# Shaping a minibinder against DnaJ

The target was the molecular chaperone DnaJ from Burkholderiales, possibly a single domain of it: MLLRLLTAAALMTSLAPARAASPMPYKTVSEALAALSAKDGAIKTEADGWITVTEPLEGLQWSFVPGSHGAYPSLVRRSIVRPPGEPARVEMATICEAPASACAALAQEFEAQNSRFEQYVRSRARKPPPGGAPAAP

The starting design was an 80-residue minibinder: MKKIDKEVEKFKKKIKKLFKKLRKKDPIDFPDEDLEELIENLISLLLFSLMKNKPIVITDEKNLKKIFKLFVKRIKKAKK

Predicted complex (target, then binder):
């Protein structure tokens, strides 16, 4: 009577949970920068006034706008999400402490970058199209 | 897109060559899936930089060695 073990294992592997980006753990841009600057496993870089904190093991990138940016102070966190059997996607979260129109413009700027990323990874997916259609955006 | 493909392939070869060498120095038993996830993360982070036309800092050898050491440290901590 040892066949019961096989049934339980099969159920656990039939559905992989979707991997969603974690909730934003910081309330303010200043709090996030301080915590991420001290975080083990984070790589902080600066270029053109932008501060970027990269967490390769988590697949995260934090972008902090410079003081000259219209949406200052703000950050954008981008998470690389790889659902099983699907191309990678970008999930984005923000803390924007600027007027709403500046925050919207910042989001649009990053959404364009995310769209280019997703178009690229989708074009590299090696799935034969069903019925002969090419991969679509 | 062809220029991006060349940069991605160059980076893939660099990561795989370096991590193979580092793995020989510290032969830790870890799932190949965890290393593949790290490599896919690094490629995706490269793509973020390429899509912004910004300098690519995580691709230098010193940062890649640091990243691999942190990966190994996390694996050892999970095994106790």
């Amino acid at each position: 009577m040892l066949l019961r073990l096989l049934t339980a294992a099969a159920l656990m592997t039939s559905l992989a949970p979707a991997r969603a980006a974690s909730p934003m753990p910081y309330k303010t841009v200043s709090e996030a920068l301080a915590a991420l600057s001290a975080k083990d496993g984070a790589i902080k870089t600066e270029a053109d006034g932008w501060i970027t904190v990269t967490e390769p093991l988590e697949g995260l990138q934090w972008s902090f706008v410079p003081g000259s940016h219209g949406a200052y102070p703000s950050l954008v966190r981008r998470s690389i999400v790889r659902p099983p059997g699907e191309p990678a996607r970008v999930e984005m979260a923000t803390i924007c402490e600027a007027p709403a129109s500046a925050c919207a413009a910042l989001a649009q700027e990053f959404e364009a970058q995310n769209s280019r990323f997703e178009q690229y990874v989708r074009s590299r997916a090696r799935k034969p199209p069903p019925g002969g259609a090419p991969a679509a955006p | 897109m062809k220029k991006i493909d060349k940069e991605v392939e160059k980076f893939k070869k660099k990561i795989k060559k370096l991590f193979k060498k580092l793995r020989k120095k510290d032969p830790i038993d870890f799932p190949d899936e965890d290393l593949e996830e790290l490599i896919e993360n690094l490629i995706s982070l490269l793509l973020f930089s390429l899509m912004k036309n910004k300098p690519i800092v995580i691709t230098d050898e010193k940062n890649l060695k640091k990243i691999f050491k942190l990966f190994v440290k996390r694996i050892k901590k999970a095994k106790k």

The site ran from a target helix bearing F117, Y120 and R124, across strands bearing R78 and I80, to a patch around I43, P56 and L57. The binder met it with three helices. All structures and binding outcomes here were computed, not measured. Each step modified the current lead, initially the starting design.

## The amino terminus and the target's P56 patch

Step 1 combined M1N, where methionine had rested on target Y120, with I56S, at a loop position without steady contact. The variant's predicted affinity came out ahead of the starting design's, making it the current lead. N1 still touched Y120 and S56 stayed free, so the contacts left the gain unexplained.

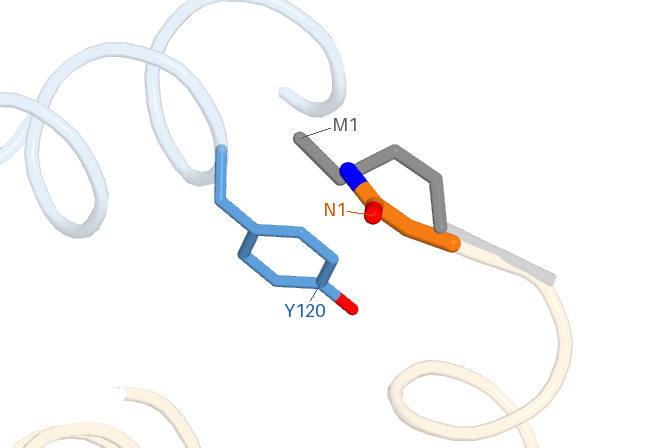
M1N beside target Y120, with the old side chain gray, the new one orange and target residues blue. The close-ups each come from a single predicted structure, whose polar contacts are dashed; the text follows the consensus of the predictions, so the two can differ.

Step 2 made V8Y, L38G, E40S and I67L. V8 had grazed target Y120, L38 had covered target P56 and L57, E40 had met target R82, and I67 had touched target I43 and P56. Predicted binding fell sharply. Y8 reached target Y120 and R124, and L67 kept its partners, but G38 and S40 lost theirs. Glycine probably both uncovered a hydrophobic patch and loosened helix 2.

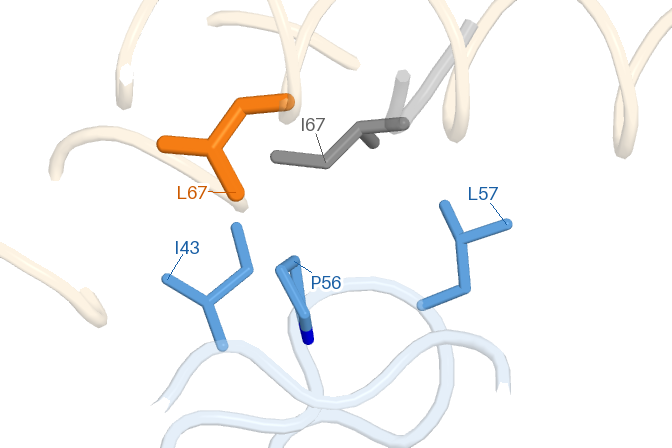
I67L with target I43, P56 and L57.

Step 3 introduced K52Q, I58M and L70S. K52 had touched target Q113, I58 had brushed target T54 and its surroundings, and L70 had lain against target D40, G41 and L57. The binder was predicted to roughly match the current lead, which stayed. Q52 hydrogen-bonded to Q113 and M58 settled on T54, perhaps offsetting the contact that S70 gave up.

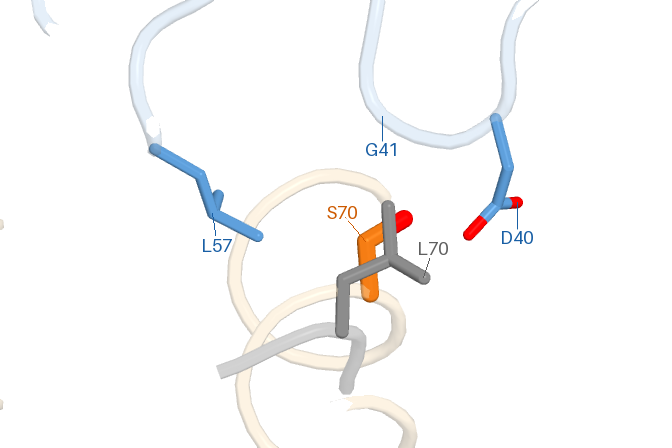
L70S with target D40, G41 and L57.

## Helix 2 and its flanks

Step 4 made N1S, L47A and F48L. N1 had touched target Y120, L47 target F117 and Y120, and F48 target Q61, R78, I80, V90 and F117. Predicted affinity came out far behind the current lead's. S1 let go, A47 kept its partners, L48 retained only R78 and F117, and the binder shifted. Shrinking adjacent hydrophobic residues together probably left the center underfilled.

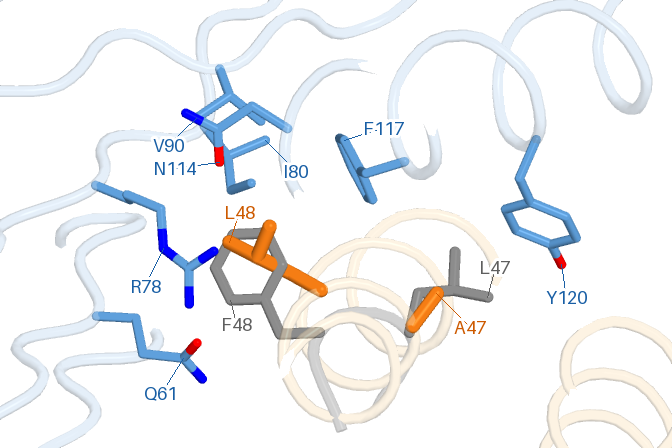
F48L and L47A with target R78, I80, F117 and Y120.

Step 5 combined V8L, N41Y, N63D and F71Y. N41 had hydrogen-bonded to target R82 and the P56 backbone, while V8, N63 and F71 had lain near target Y120, I43 and L57, respectively. The predicted result was a large decrease in binding. Those three positions kept their partners, but Y41 traded its hydrogen bonds for one to the target G59 backbone. Its bulk may have pried binder L38 and L42 off P56.

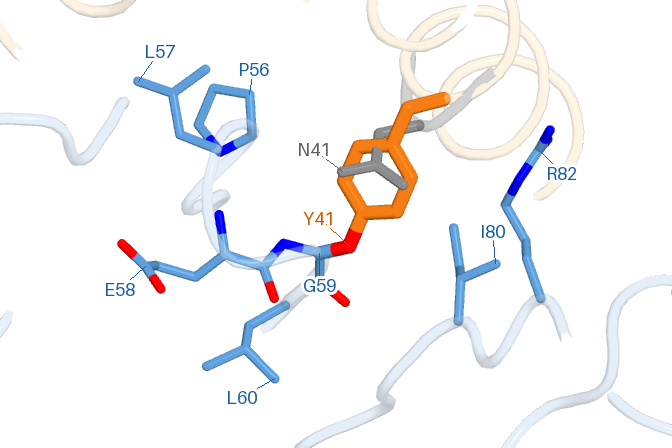
N41Y with target P56, G59 and R82.

Step 6 brought I4Y, E37P and L42F. I4 had touched target Y120, L42 target P56, and E37 had formed a backbone hydrogen bond with target R82. The binder was predicted to underperform the current lead. Y4 added target R116 and F42 added target T54, but P37 lost R82. The binder shifted and its D5 lost a salt bridge to target R124, possibly because the larger rings needed room.

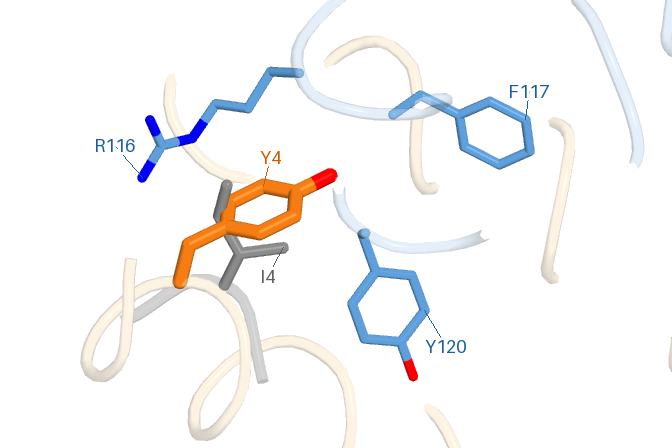
I4Y with target R116, F117 and Y120, the old binder overlaid on the new pose.

Step 7 paired F48I, at the ring spanning target strands and helix, with M51Q, where methionine had lain across target R116, F117 and Y120. Predicted affinity came out behind the current lead's. I48 kept only target I80 and F117, while Q51 turned to target Q113. Losing methionine's nonpolar cover over the aromatic rings was a plausible cause.

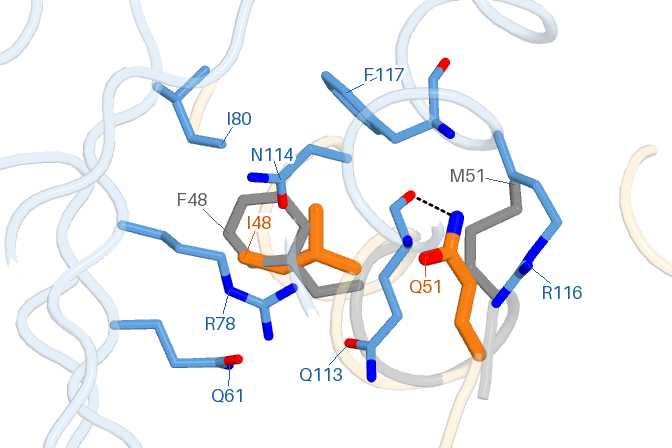
F48I and M51Q with target I80, Q113, R116 and F117.

Step 8 tried F48W at that same central position, with L70H beside target D40, G41 and L57. Predicted binding was essentially unchanged, and the current lead stayed. W48 kept all of phenylalanine's partners, while H70 lost L57. There seemed to be room for a larger ring, but no evident reward.

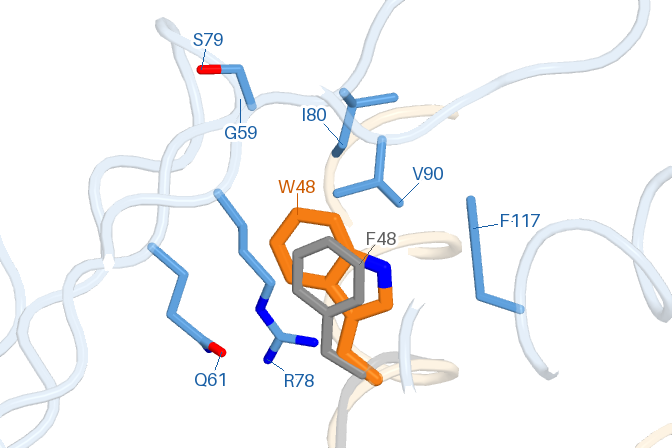
F48W with target Q61, R78, I80, V90 and F117.

## Helix 3 and the edges of the site

Step 9 made I67R and R74E. I67 had touched target I43 and P56, while R74 had rested on target L57 and formed a salt bridge with target E58. The binder was predicted to fall far short of the current lead. R67 gained a hydrogen bond to target T54, but E74 lost the bridge. Placing charge on a hydrophobic patch and an acid near E58 could both have hurt.

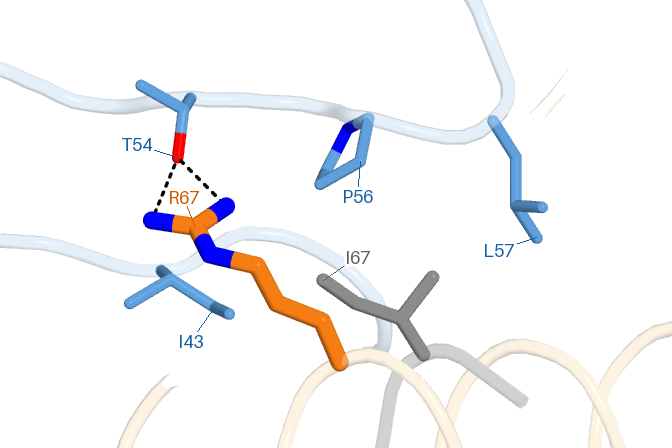
I67R with target I43, T54, P56 and L57.

Step 10 paired L38F, over target P56 and L57, with E40D, beside target R82. Predicted affinity came out behind the current lead's. Binder D40 made a backbone hydrogen bond with R82, but F38 and binder L42 both lost P56. The rigid ring probably fitted this patch less well than leucine.

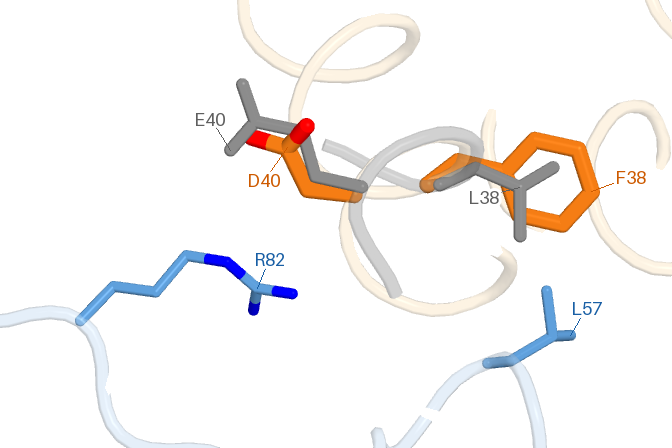
L38F and E40D with target L57 and R82, the old binder overlaid on the new pose.

Step 11 made N1Y and D5Y. N1 had touched target Y120, and D5 had hydrogen-bonded to it while pairing with target R124. Predicted binding decreased. Y1 lay against Y120 and Y5 against R124, but that packing apparently could not replace aspartate's polar bonds.

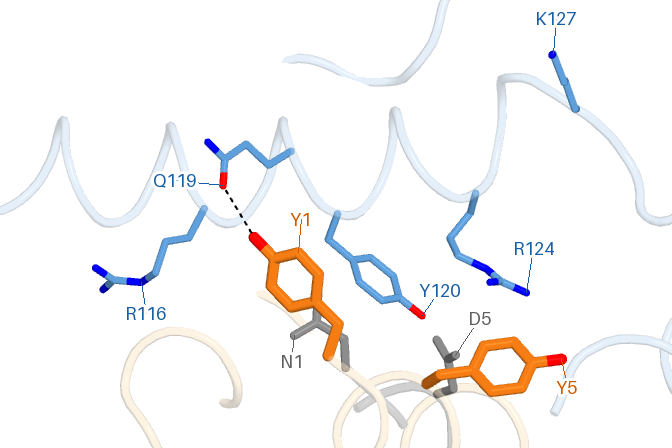
D5Y and N1Y with target Y120 and R124.

## The central face and the following loop

Step 12 combined E37N, L47I, F48I and K52E. E37 had bonded to target R82, L47 and F48 had shared target F117, and K52 had touched target Q113. The binder was predicted to outperform the current lead, and replaced it. N37 added a hydrogen bond to R82, I47 kept its partners, and E52 formed a salt bridge with target R78, relieving a likely repulsion. These gains may have outweighed I48 touching only F117. F48I had also appeared in step 7, so its ring was evidently dispensable in the right company.

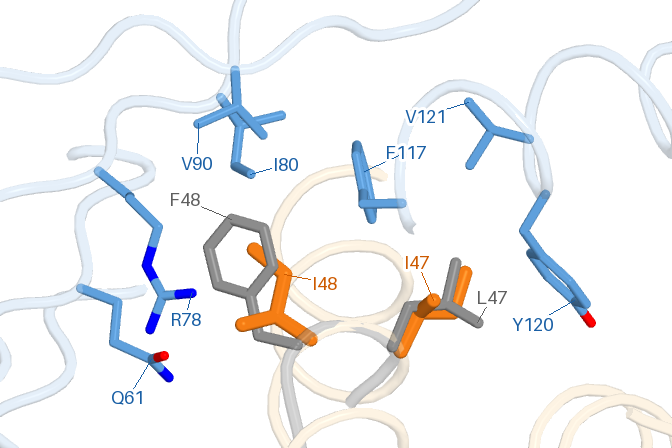
F48I and L47I with target R78, I80, F117 and Y120.

Step 13 made V57A, where valine had touched target T45, with F68Y and K80Q, both lacking steady target contact. Predicted affinity came out ahead, and this variant became the current lead. A57 only skimmed target I43 and T45, while Y68 and Q80 stayed clear, so the contacts offered no explanation.

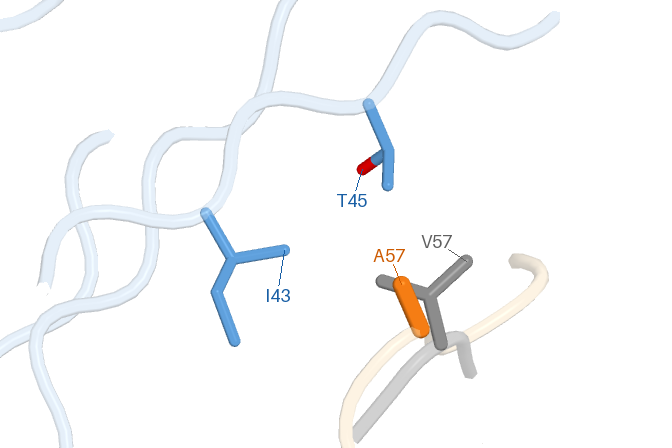
V57A with target I43 and T45.

Step 14 introduced D5T, E40A, L45K and E52I. D5 and E52 had formed salt bridges with target R124 and R78, E40 had touched target R82, and L45 had covered target T54 and P56. Predicted binding dropped steeply. A40 still touched R82, but both bridges vanished and K45 lost P56. Removing three acids and adding lysine probably suited this arginine-rich site poorly.

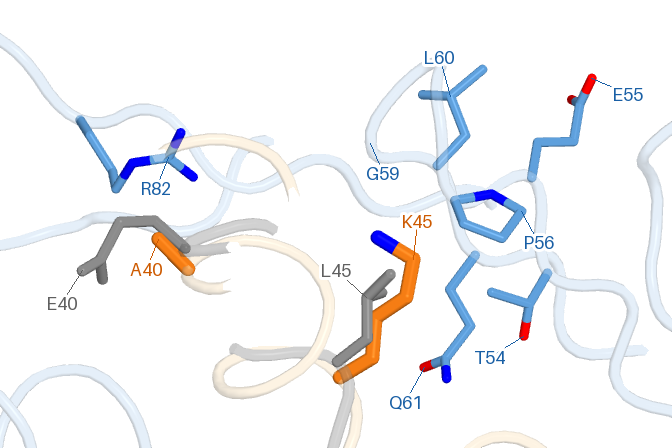
L45K and E40A with target T54, P56 and R82.

## The outer helices

Step 15 combined I4Y, E40Y, I67K and R74T. I4 had touched target Y120, E40 target R82, and I67 target G41, I43, P56 and L57, while R74 had paired with target E58. The binder was predicted to trail the current lead badly. Y4, Y40 and K67 gained hydrogen bonds to target R116, A88 and G41, respectively, but the E58 bridge disappeared, as did bonds from binder N37 and N41 to R82. As in step 9, charging position 67 while removing R74 was a likely cost.

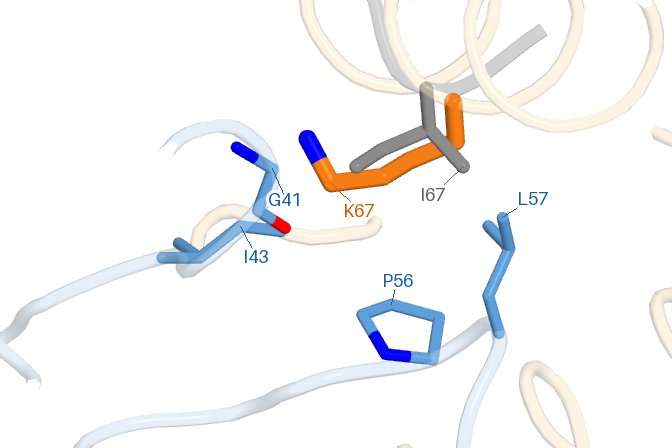
I67K with target G41, I43, P56 and L57.

Step 16 paired I4H, against target Y120, with N63V, against target I43. Predicted affinity came out about even, and the current lead stayed. Both residues kept their partners, suggesting some tolerance at these edges.

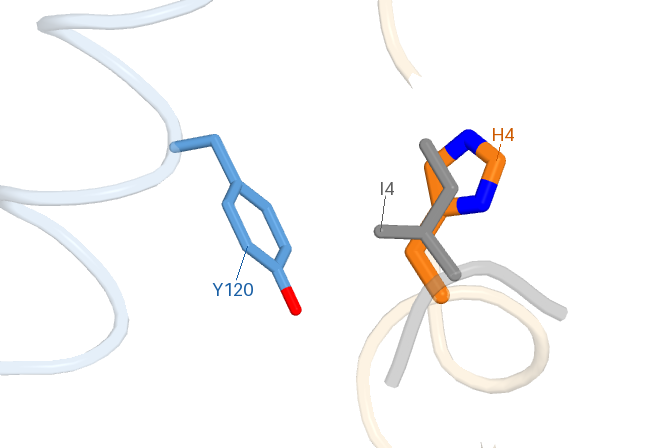
I4H with target Y120.

## The whole interface

The best design came from step 13 and carried the substitutions of steps 1, 12 and 13. It was predicted to bind far better than the start, with a confidently modelled interface: NKKIDKEVEKFKKKIKKLFKKLRKKDPIDFPDEDLENLIENLISLLIISLMENKPSAITDEKNLKKIYKLFVKRIKKAKQ

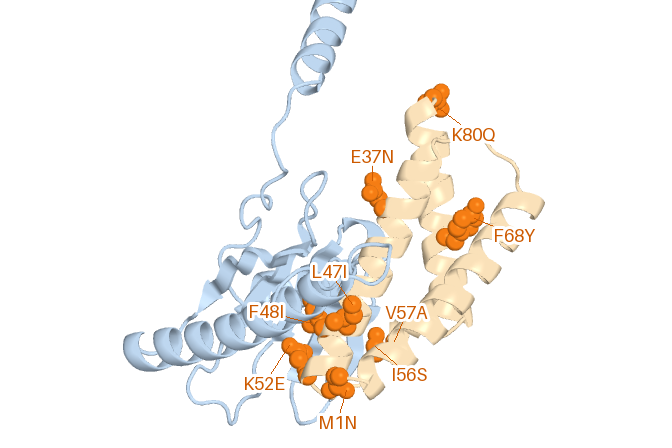
The final complex, with the target pale blue, the binder pale orange and side chains differing from the start as orange spheres.

Although no substitution was tested alone, the predictions favored a hydrophobic center: binder L38, L42, L45 and I67 around target P56, and I47, I48 and M51 against target F117 and Y120. Around it, they favored complementary polar groups: binder D5 for target R124, E52 for target R78, N37 and N41 for target R82, and R74 for target E58. Positions 63 and 70 appeared more forgiving.

The predictions disfavored variants with glycine or phenylalanine at 38, a bulky ring at 41, positive charge at 45 or 67, or the loss of those salt bridges. New contacts seldom seemed to compensate for disturbing this arrangement.